The starting design is a 72-residue minibinder with three helices, and the modelling cannot say with confidence where it sits on its target, a four helix bundle protein from Acidobacteriota. The target sequence may be one domain of a larger protein.

Target: MMSENPIVSKSFAFALRTVKLCRILADEHKEYTLSRELLSSGTNIGRYVKAAVSGESRESFVQNMGKALQQADITEYWLQLISFAQLLNENEYESIERDRKEIAKMLTNIVKTSRGKL

Starting design: SESEEDKLEDEDNSGIAIALADPFLRIGDDELLEFAVDILERMKEKGRSLSEDDLAILELYEKNRAKKRAQQ

Folding the sequences together gives this model.
Amino acid sequence: MMSENPIVSKSFAFALRTVKLCRILADEHKEYTLSRELLSSGTNIGRYVKAAVSGESRESFVQNMGKALQQADITEYWLQLISFAQLLNENEYESIERDRKEIAKMLTNIVKTSRGKL
Amino acid sequence: SESEEDKLEDEDNSGIAIALADPFLRIGDDELLEFAVDILERMKEKGRSLSEDDLAILELYEKNRAKKRAQQ
Repeated sequence: MMSENPIVSKSFAFALRTVKLCRILADEHKEYTLSRELLSSGTNIGRYVKAAVSGESRESFVQNMGKALQQADITEYWLQLISFAQLLNENEYESIERDRKEIAKMLTNIVKTSRGKL
Repeated sequence: SESEEDKLEDEDNSGIAIALADPFLRIGDDELLEFAVDILERMKEKGRSLSEDDLAILELYEKNRAKKRAQQ
């Protein structure tokens, strides 16, 4: 009896955190362009994770987990840019980046393992 | 090395095993389930305890093997 899939739950929580951050960027800073890019990449992590676990083949699973990892890497780029633009304080940046890094590490290991490489 | 980092790695490995095994009923690919079991067996070889979710994966694997033997 499995209670839940950690990569599914962690990526959903990160997506929700991304939504909240993007609302702040829009409402508090009137920044709409970078926030849209961050929203897309940050929520797509979980979208591709869900596609992977809902798919009908190992190839689809591996491909979609790889796409999720790509979105996690893209999210790092936007977070760094938003932080350097002083639209995100250092404590908030470090907190959300910690969550992203944990997800990226899990995705890397899932992809490597599911490909059967040693 | 038996550190706090080793314990965190074991928790990550359990999470990875669950991720690989979770879609088994939908995908039906024995290889993904075998990868999950390999991870859990290596944890057992290191003397680590397995969670209820980990044990459910091993049970699913044994059921799948018994099913395939019955079809031969």

All structures and binding changes here are computed, and none has been checked by measurement. Each variant is made from the parent sequence, meaning the best binder so far, and compared with it.

The first variant puts proline in place of Leu32, a residue in the binder's second helix with no reliable contacts. Predicted target engagement is reduced, and the placement stays uncertain. Proline lacks the backbone hydrogen that helices use for bonding, so it may disturb the fold.

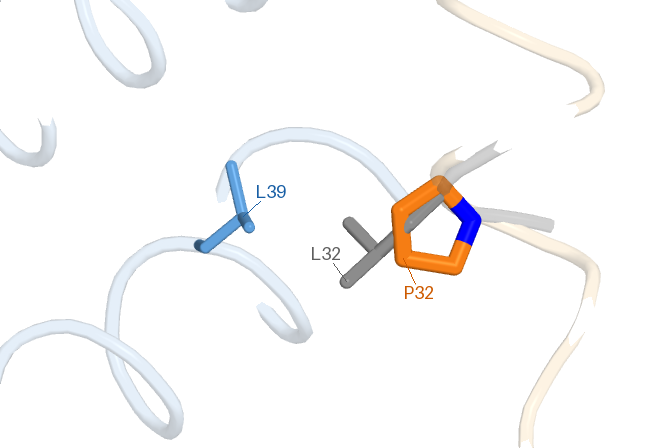
Proline (orange) in place of Leu32 (gray), with target Leu39 (blue) and the old binder laid onto the new pose. Each close-up shows one of several predicted models, with close polar atoms joined by dashes; a bond that most other predictions lack is treated as absent in the text.

Next comes threonine in place of Ile16, in the binder's first helix and also without a known partner. This sequence is predicted to bind more loosely. It finds no definite position either, so contacts cannot explain the cost of the smaller, more polar side chain.

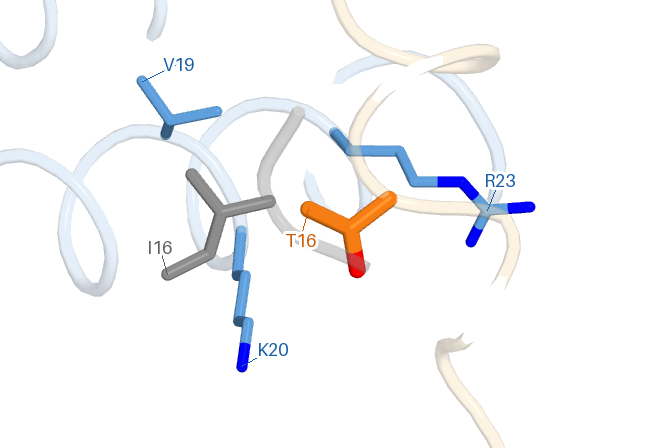
Threonine in place of Ile16, with target Val19, Lys20 and Arg23 and the old binder laid onto the new pose.

Binder Pro23 lies within the first helix, its partners likewise unknown. With leucine in place of Pro23, computed affinity moves downward. Removing a proline often helps a helix, but this binder remains unsettled on the target.

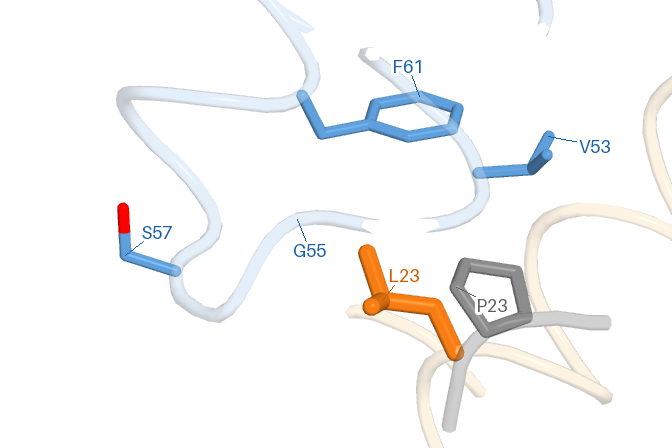
Leucine in place of Pro23, with target Val53, Gly55, Ser57 and Phe61.

Consider arginine in place of Leu20, another first-helix residue with no assignable contacts. The prediction is reduced binding. A hydrophobic side chain has become a charged one, but without a dependable pose the cause stays open.

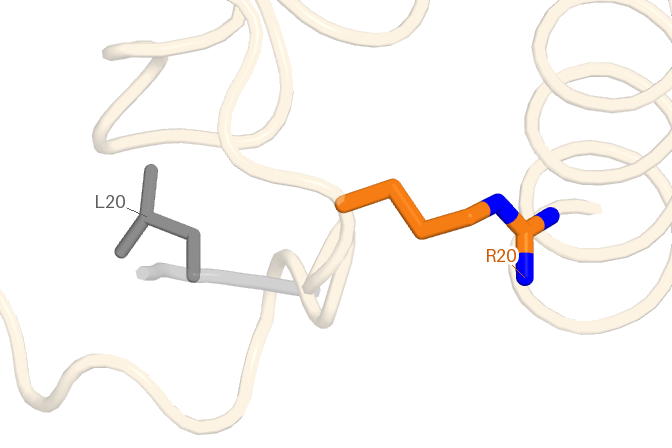
Arginine in place of Leu20, with the old binder laid onto the new pose and no target residue close enough to draw.

One variant combines glutamine in place of Asp22 with glycine in place of Pro23, neighbours whose contacts are undefined. Modelled engagement falls below that of the parent sequence, still the starting design. No clear pose emerges, and the effects of the two substitutions cannot be separated.

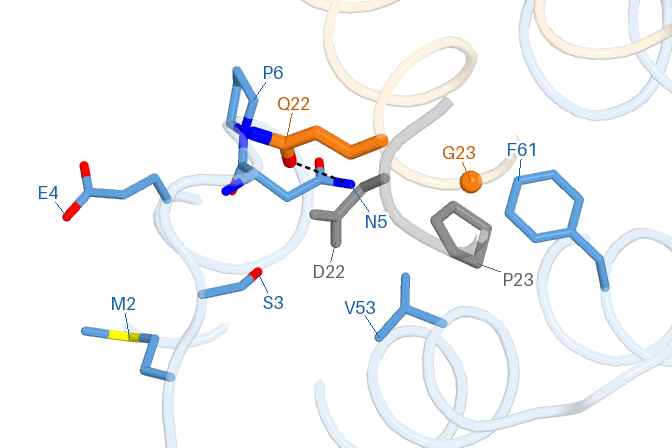
Glutamine in place of Asp22 and glycine in place of Pro23, with target Met2 through Pro6, Val53 and Phe61.

Another pair in the first helix is arginine in place of Glu11 and valine in place of Ile16, again with no established contacts beforehand. This variant is predicted to bind far more tightly and becomes the parent sequence.

The binder now has a definite position. Its Arg11 rests against target Asn109 and Leu118, and its Val16 against target Asn109 and Ile110. The charge reversal, the smaller hydrophobic side chain or both could be responsible.

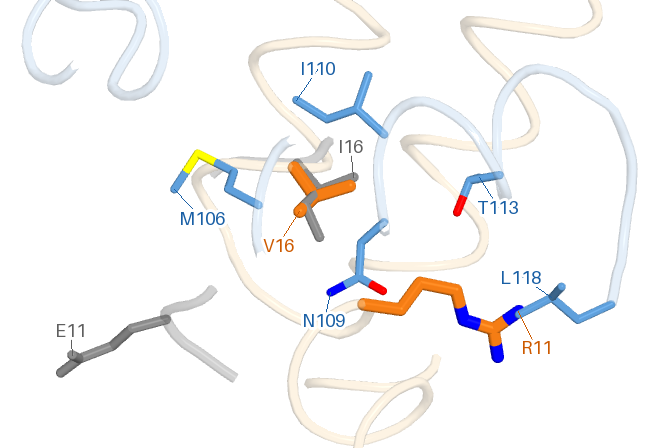
Arginine in place of Glu11 and valine in place of Ile16, with target Met106, Asn109, Ile110, Thr113 and Leu118.

In the binder's second helix, Phe35 lies across target Thr113, Ser114, Gly116 and Lys117. With glutamate in place of Phe35, predicted affinity drops. Of those partners, glutamate keeps only Thr113, suggesting that a broad ring covers the end of this target helix better than a charged side chain does.

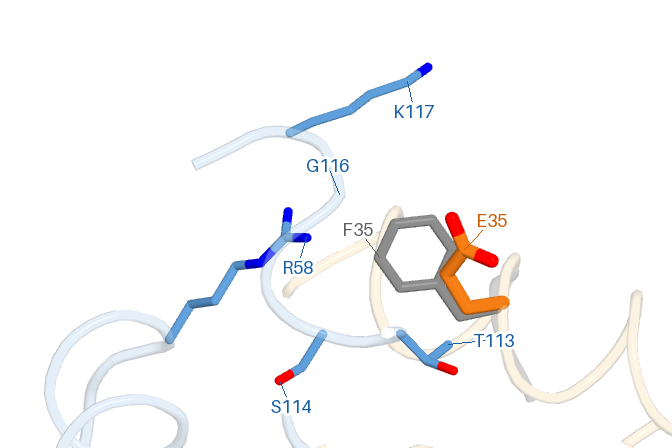
Glutamate in place of Phe35, with target Arg58, Thr113, Ser114, Gly116 and Lys117.

Now take isoleucine in place of Asp12, a first-helix residue with no consistent target contact. The prediction is greatly enhanced binding, and the substitution is carried forward.

Binder Ile12 nestles against target Lys105 and Met106, probably because methionine and the hydrocarbon stem of lysine offer a nonpolar surface. Nearby, binder Leu8 meets target Glu102, binder Arg11 forms a salt bridge with that same glutamate, and binder Val16 reaches target Met106. Binder Asp22 loses a hydrogen bond to target Asn5, and binder Asp29 stops packing against target Arg58, so the effect extends well beyond one side chain.

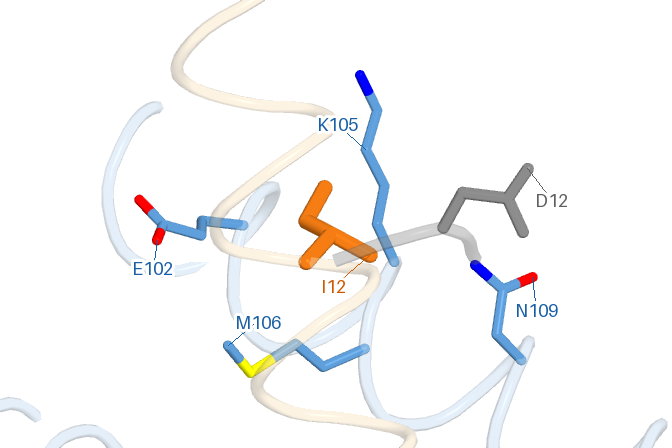
Isoleucine in place of Asp12, with target Glu102, Lys105, Met106 and Asn109 and the old binder laid onto the new pose.

Binder Arg11 now pairs with target Glu102 but also sits near the like charge of target Lys10. With leucine in place of Arg11, predicted engagement is sharply reduced. Leucine only grazes target Glu102 and Met106, so the salt bridge appears to be worth more than relief from the repulsion.

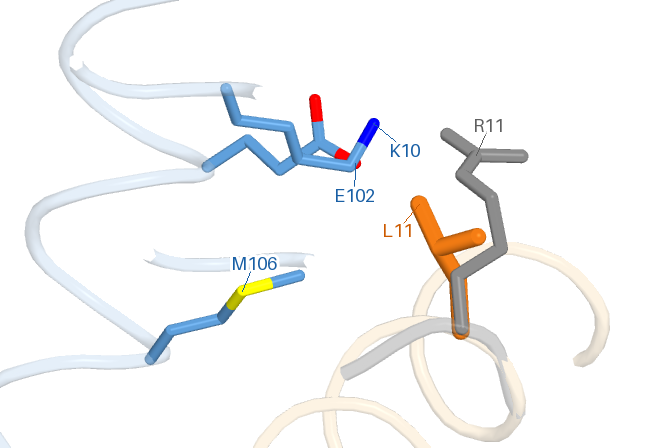
Leucine in place of Arg11, with target Lys10, Glu102 and Met106.

Glutamine in place of Arg11 alters the same charged site, this time alongside leucine in place of Val16, which touches target Met106, Asn109 and Ile110. The sequence is predicted to bind far more loosely, and its placement becomes uncertain. Losing the charge and crowding position 16 are both plausible causes.

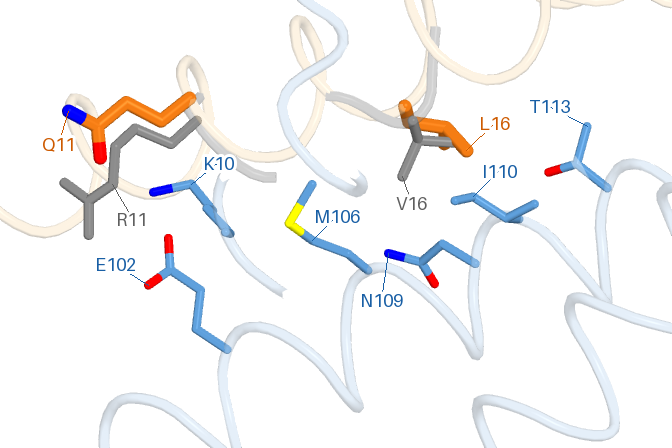
Glutamine in place of Arg11 and leucine in place of Val16, with target Lys10, Glu102, Met106, Asn109 and Ile110.

Asparagine in place of Ile12 changes the residue resting on target Lys105 and Met106. Computed affinity moves steeply downward. Asparagine keeps both partners and even adds a hydrogen bond to target Asn109, but binder Leu8 leaves target Glu102 and binder Asp29 loses a salt bridge with target Arg58. The new bond seemingly cannot replace a hydrophobic fit.

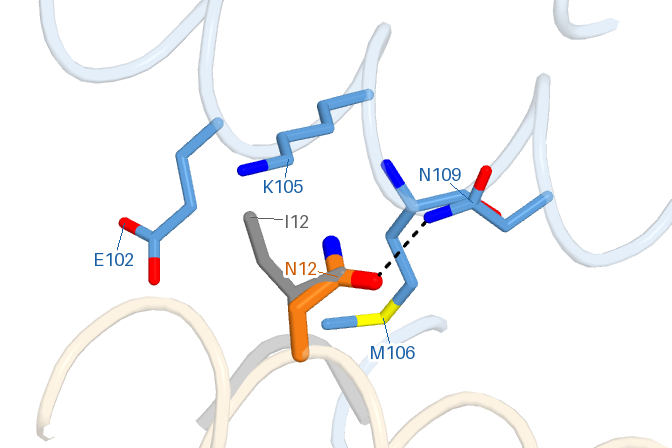
Asparagine in place of Ile12, with target Glu102, Lys105, Met106 and Asn109.

Binder Asp22 leans on target Val53. For methionine in place of Asp22, the prediction is essentially no change in binding, and the parent sequence stays. Methionine brushes target Met2 and Asn5, while binder Arg26 loses its packing and backbone hydrogen bond with target Val53. Those contacts may be modest contributors, or their loss may be offset.

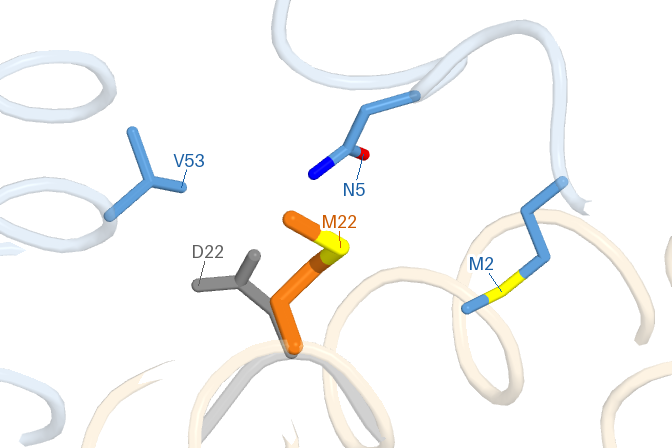
Methionine in place of Asp22, with target Met2, Asn5 and Val53.

Two aromatic residues arrive together: tyrosine in place of Ile12, which contacts target Lys105 and Met106, and tryptophan in place of Leu20, which contacts target Thr113 and Ser114. Modelled engagement is greatly reduced, and the binder no longer has a reliable position. Either ring could be too bulky for its site.

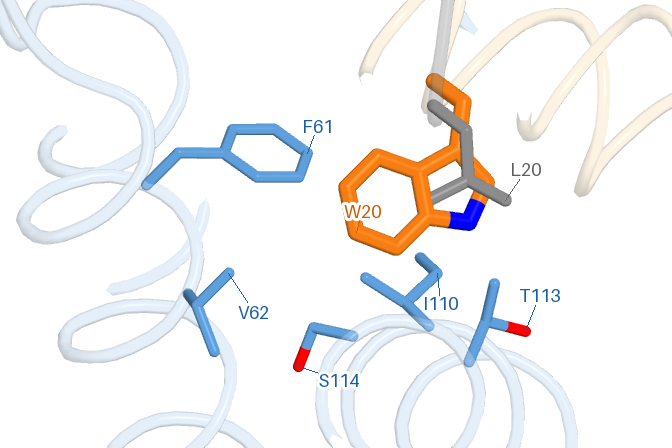
Tryptophan in place of Leu20, with target Phe61, Val62, Ile110, Thr113 and Ser114.

Glutamine in place of Ile12 presents a longer side chain to target Lys105 and Met106. This sequence is expected to bind more loosely. Glutamine touches both and hydrogen bonds to the backbone of target Glu102 and Met106, but Glu102 loses its packing with binder Leu8 and its salt bridge with binder Arg11. Aspartate, asparagine and glutamine all trail isoleucine, which points to a preference for nonpolar character here.

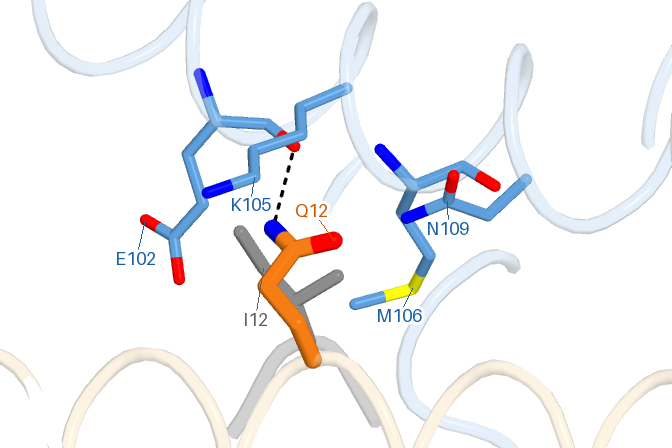
Glutamine in place of Ile12, with target Glu102, Lys105, Met106 and Asn109.

In the parent sequence, binder Pro23 sits against target Phe61. With alanine in place of Pro23, predicted affinity moves strongly upward, and this variant becomes the new parent.

Alanine keeps the Phe61 contact, and binder Ala21 gains one with target Met2. Binder Ile12, Glu31 and Leu32 lose packing against target Met106, Arg58 and Phe61, respectively, so contacts alone do not explain the gain. Alanine may give a more regular helix while staying small. Leucine and glycine each offer only one of those traits, though both were tried in the unsettled starting design, and glycine with a second substitution.

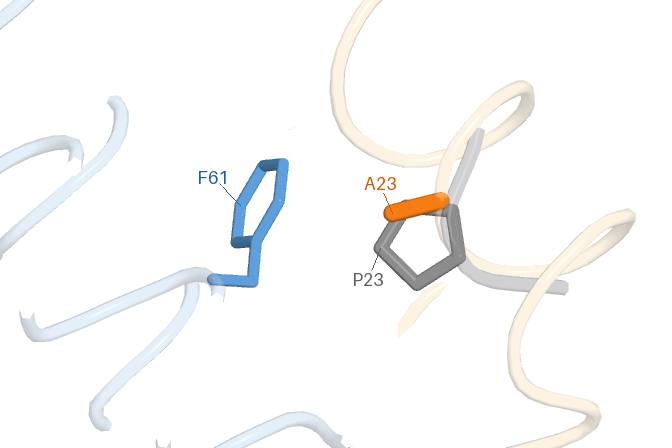
Alanine in place of Pro23, with target Phe61.

Binder Arg26 lies against target Val53 and Ser54 and hydrogen bonds to the Val53 backbone. Histidine in place of Arg26 is predicted to do little to binding and is not kept. Histidine bonds to the backbone of target Ser54 and Gly55 instead, apparently an even trade.

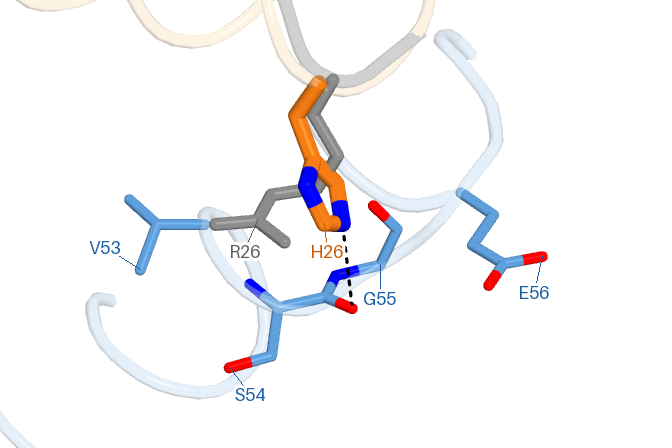
Histidine in place of Arg26, with target Val53, Ser54, Gly55 and Glu56.

In the binder's third helix, Asp53 touches target Met2 and hydrogen bonds to target Ser3. With tyrosine in place of Asp53, computed engagement is comparable to that of the parent sequence, which is retained. Tyrosine rests on target Glu4. Binder Asp22 and Leu25 pick up target Met2 and Met1, respectively, while binder Ile57 lets go of Met2. This end of the target may be flexible enough to allow several arrangements.

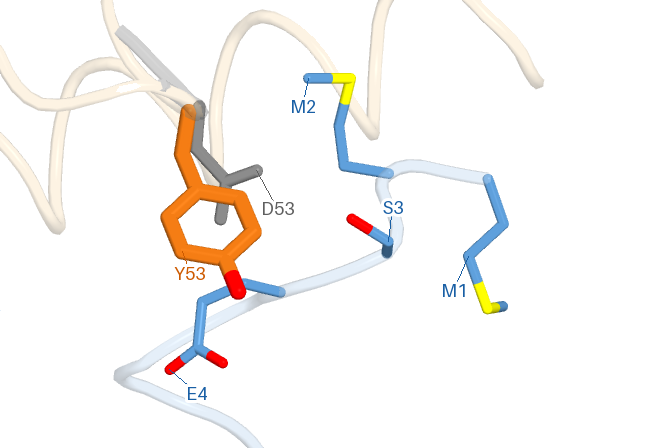
Tyrosine in place of Asp53, with target Met1, Met2, Ser3 and Glu4.

Proline in place of Ala19 comes together with methionine in place of Ile27. The alanine touches target Ile110, and the isoleucine target Glu56 and Ser57. The variant is predicted to bind far more loosely and has no dependable pose. A proline distorting the first helix is a reasonable suspect, but the methionine could also contribute.

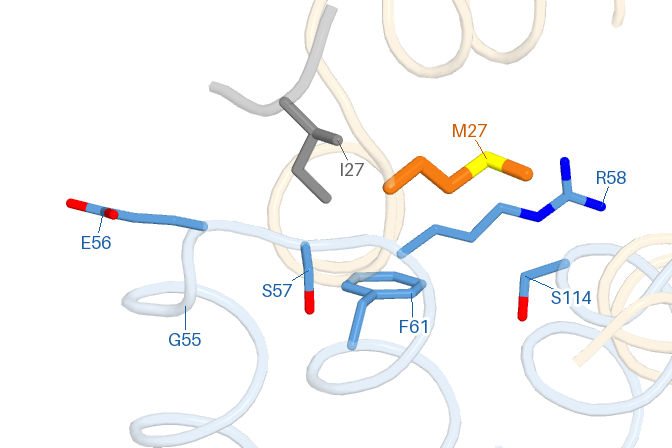
Methionine in place of Ile27, with target Gly55 through Arg58, Phe61 and Ser114 and the variant laid onto the earlier design's pose.

Binder Glu31, in the second helix, forms a salt bridge with target Arg58. With arginine in place of Glu31, predicted affinity declines. Two positive side chains now sit close together, so an attraction has probably become a repulsion.

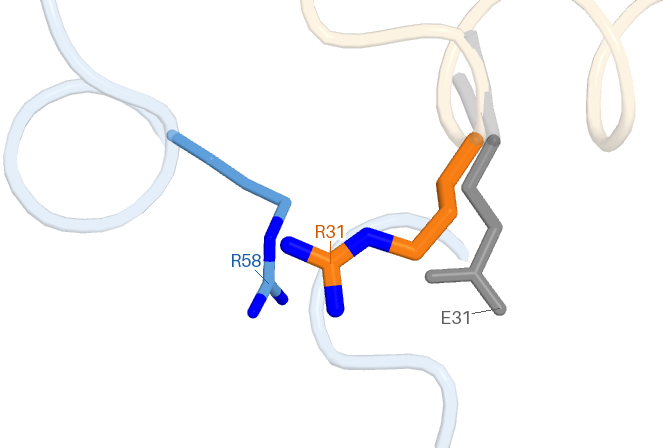
Arginine in place of Glu31, with target Arg58.

The best design overall carries arginine in place of Glu11, isoleucine in place of Asp12, valine in place of Ile16 and alanine in place of Pro23. It is predicted to bind far better than the starting design, with a confidently modelled interface.

Final design: SESEEDKLEDRINSGVAIALADAFLRIGDDELLEFAVDILERMKEKGRSLSEDDLAILELYEKNRAKKRAQQ

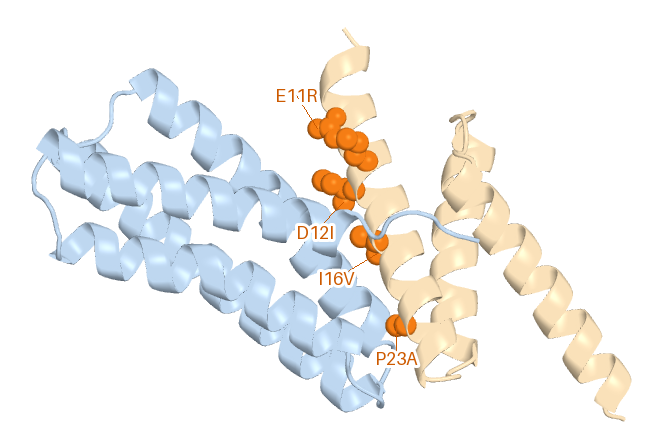
The final complex, with the target pale blue, the binder pale orange and the side chains that differ from the start as orange spheres.

For this target, the predictions favor a regular first helix with a mostly nonpolar face. Binder Leu8, Ile12, Val16, Ala19 and Leu20 follow the target helix from Glu102 to Ser114, and binder Ala23 meets target Phe61. The clearest gains support a hydrophobic side chain at position 12 and a small, helix-friendly one at 23, while valine at 16 is supported only together with Arg11. In the second helix, phenylalanine at 35 extends the covered surface.

They also favor matched charges, with a positive residue at binder position 11 facing target Glu102 and a negative one at 31 facing target Arg58, which binder Asp29 also engages. Binder positions 22, 26 and 53 each tolerate the single substitution tried. The things to avoid are polar side chains at 12, glutamate at 35, and removing or reversing the charges at 11 and 31. Less direct evidence also argues against new prolines in the helices and extra bulk along the first helix's contact face.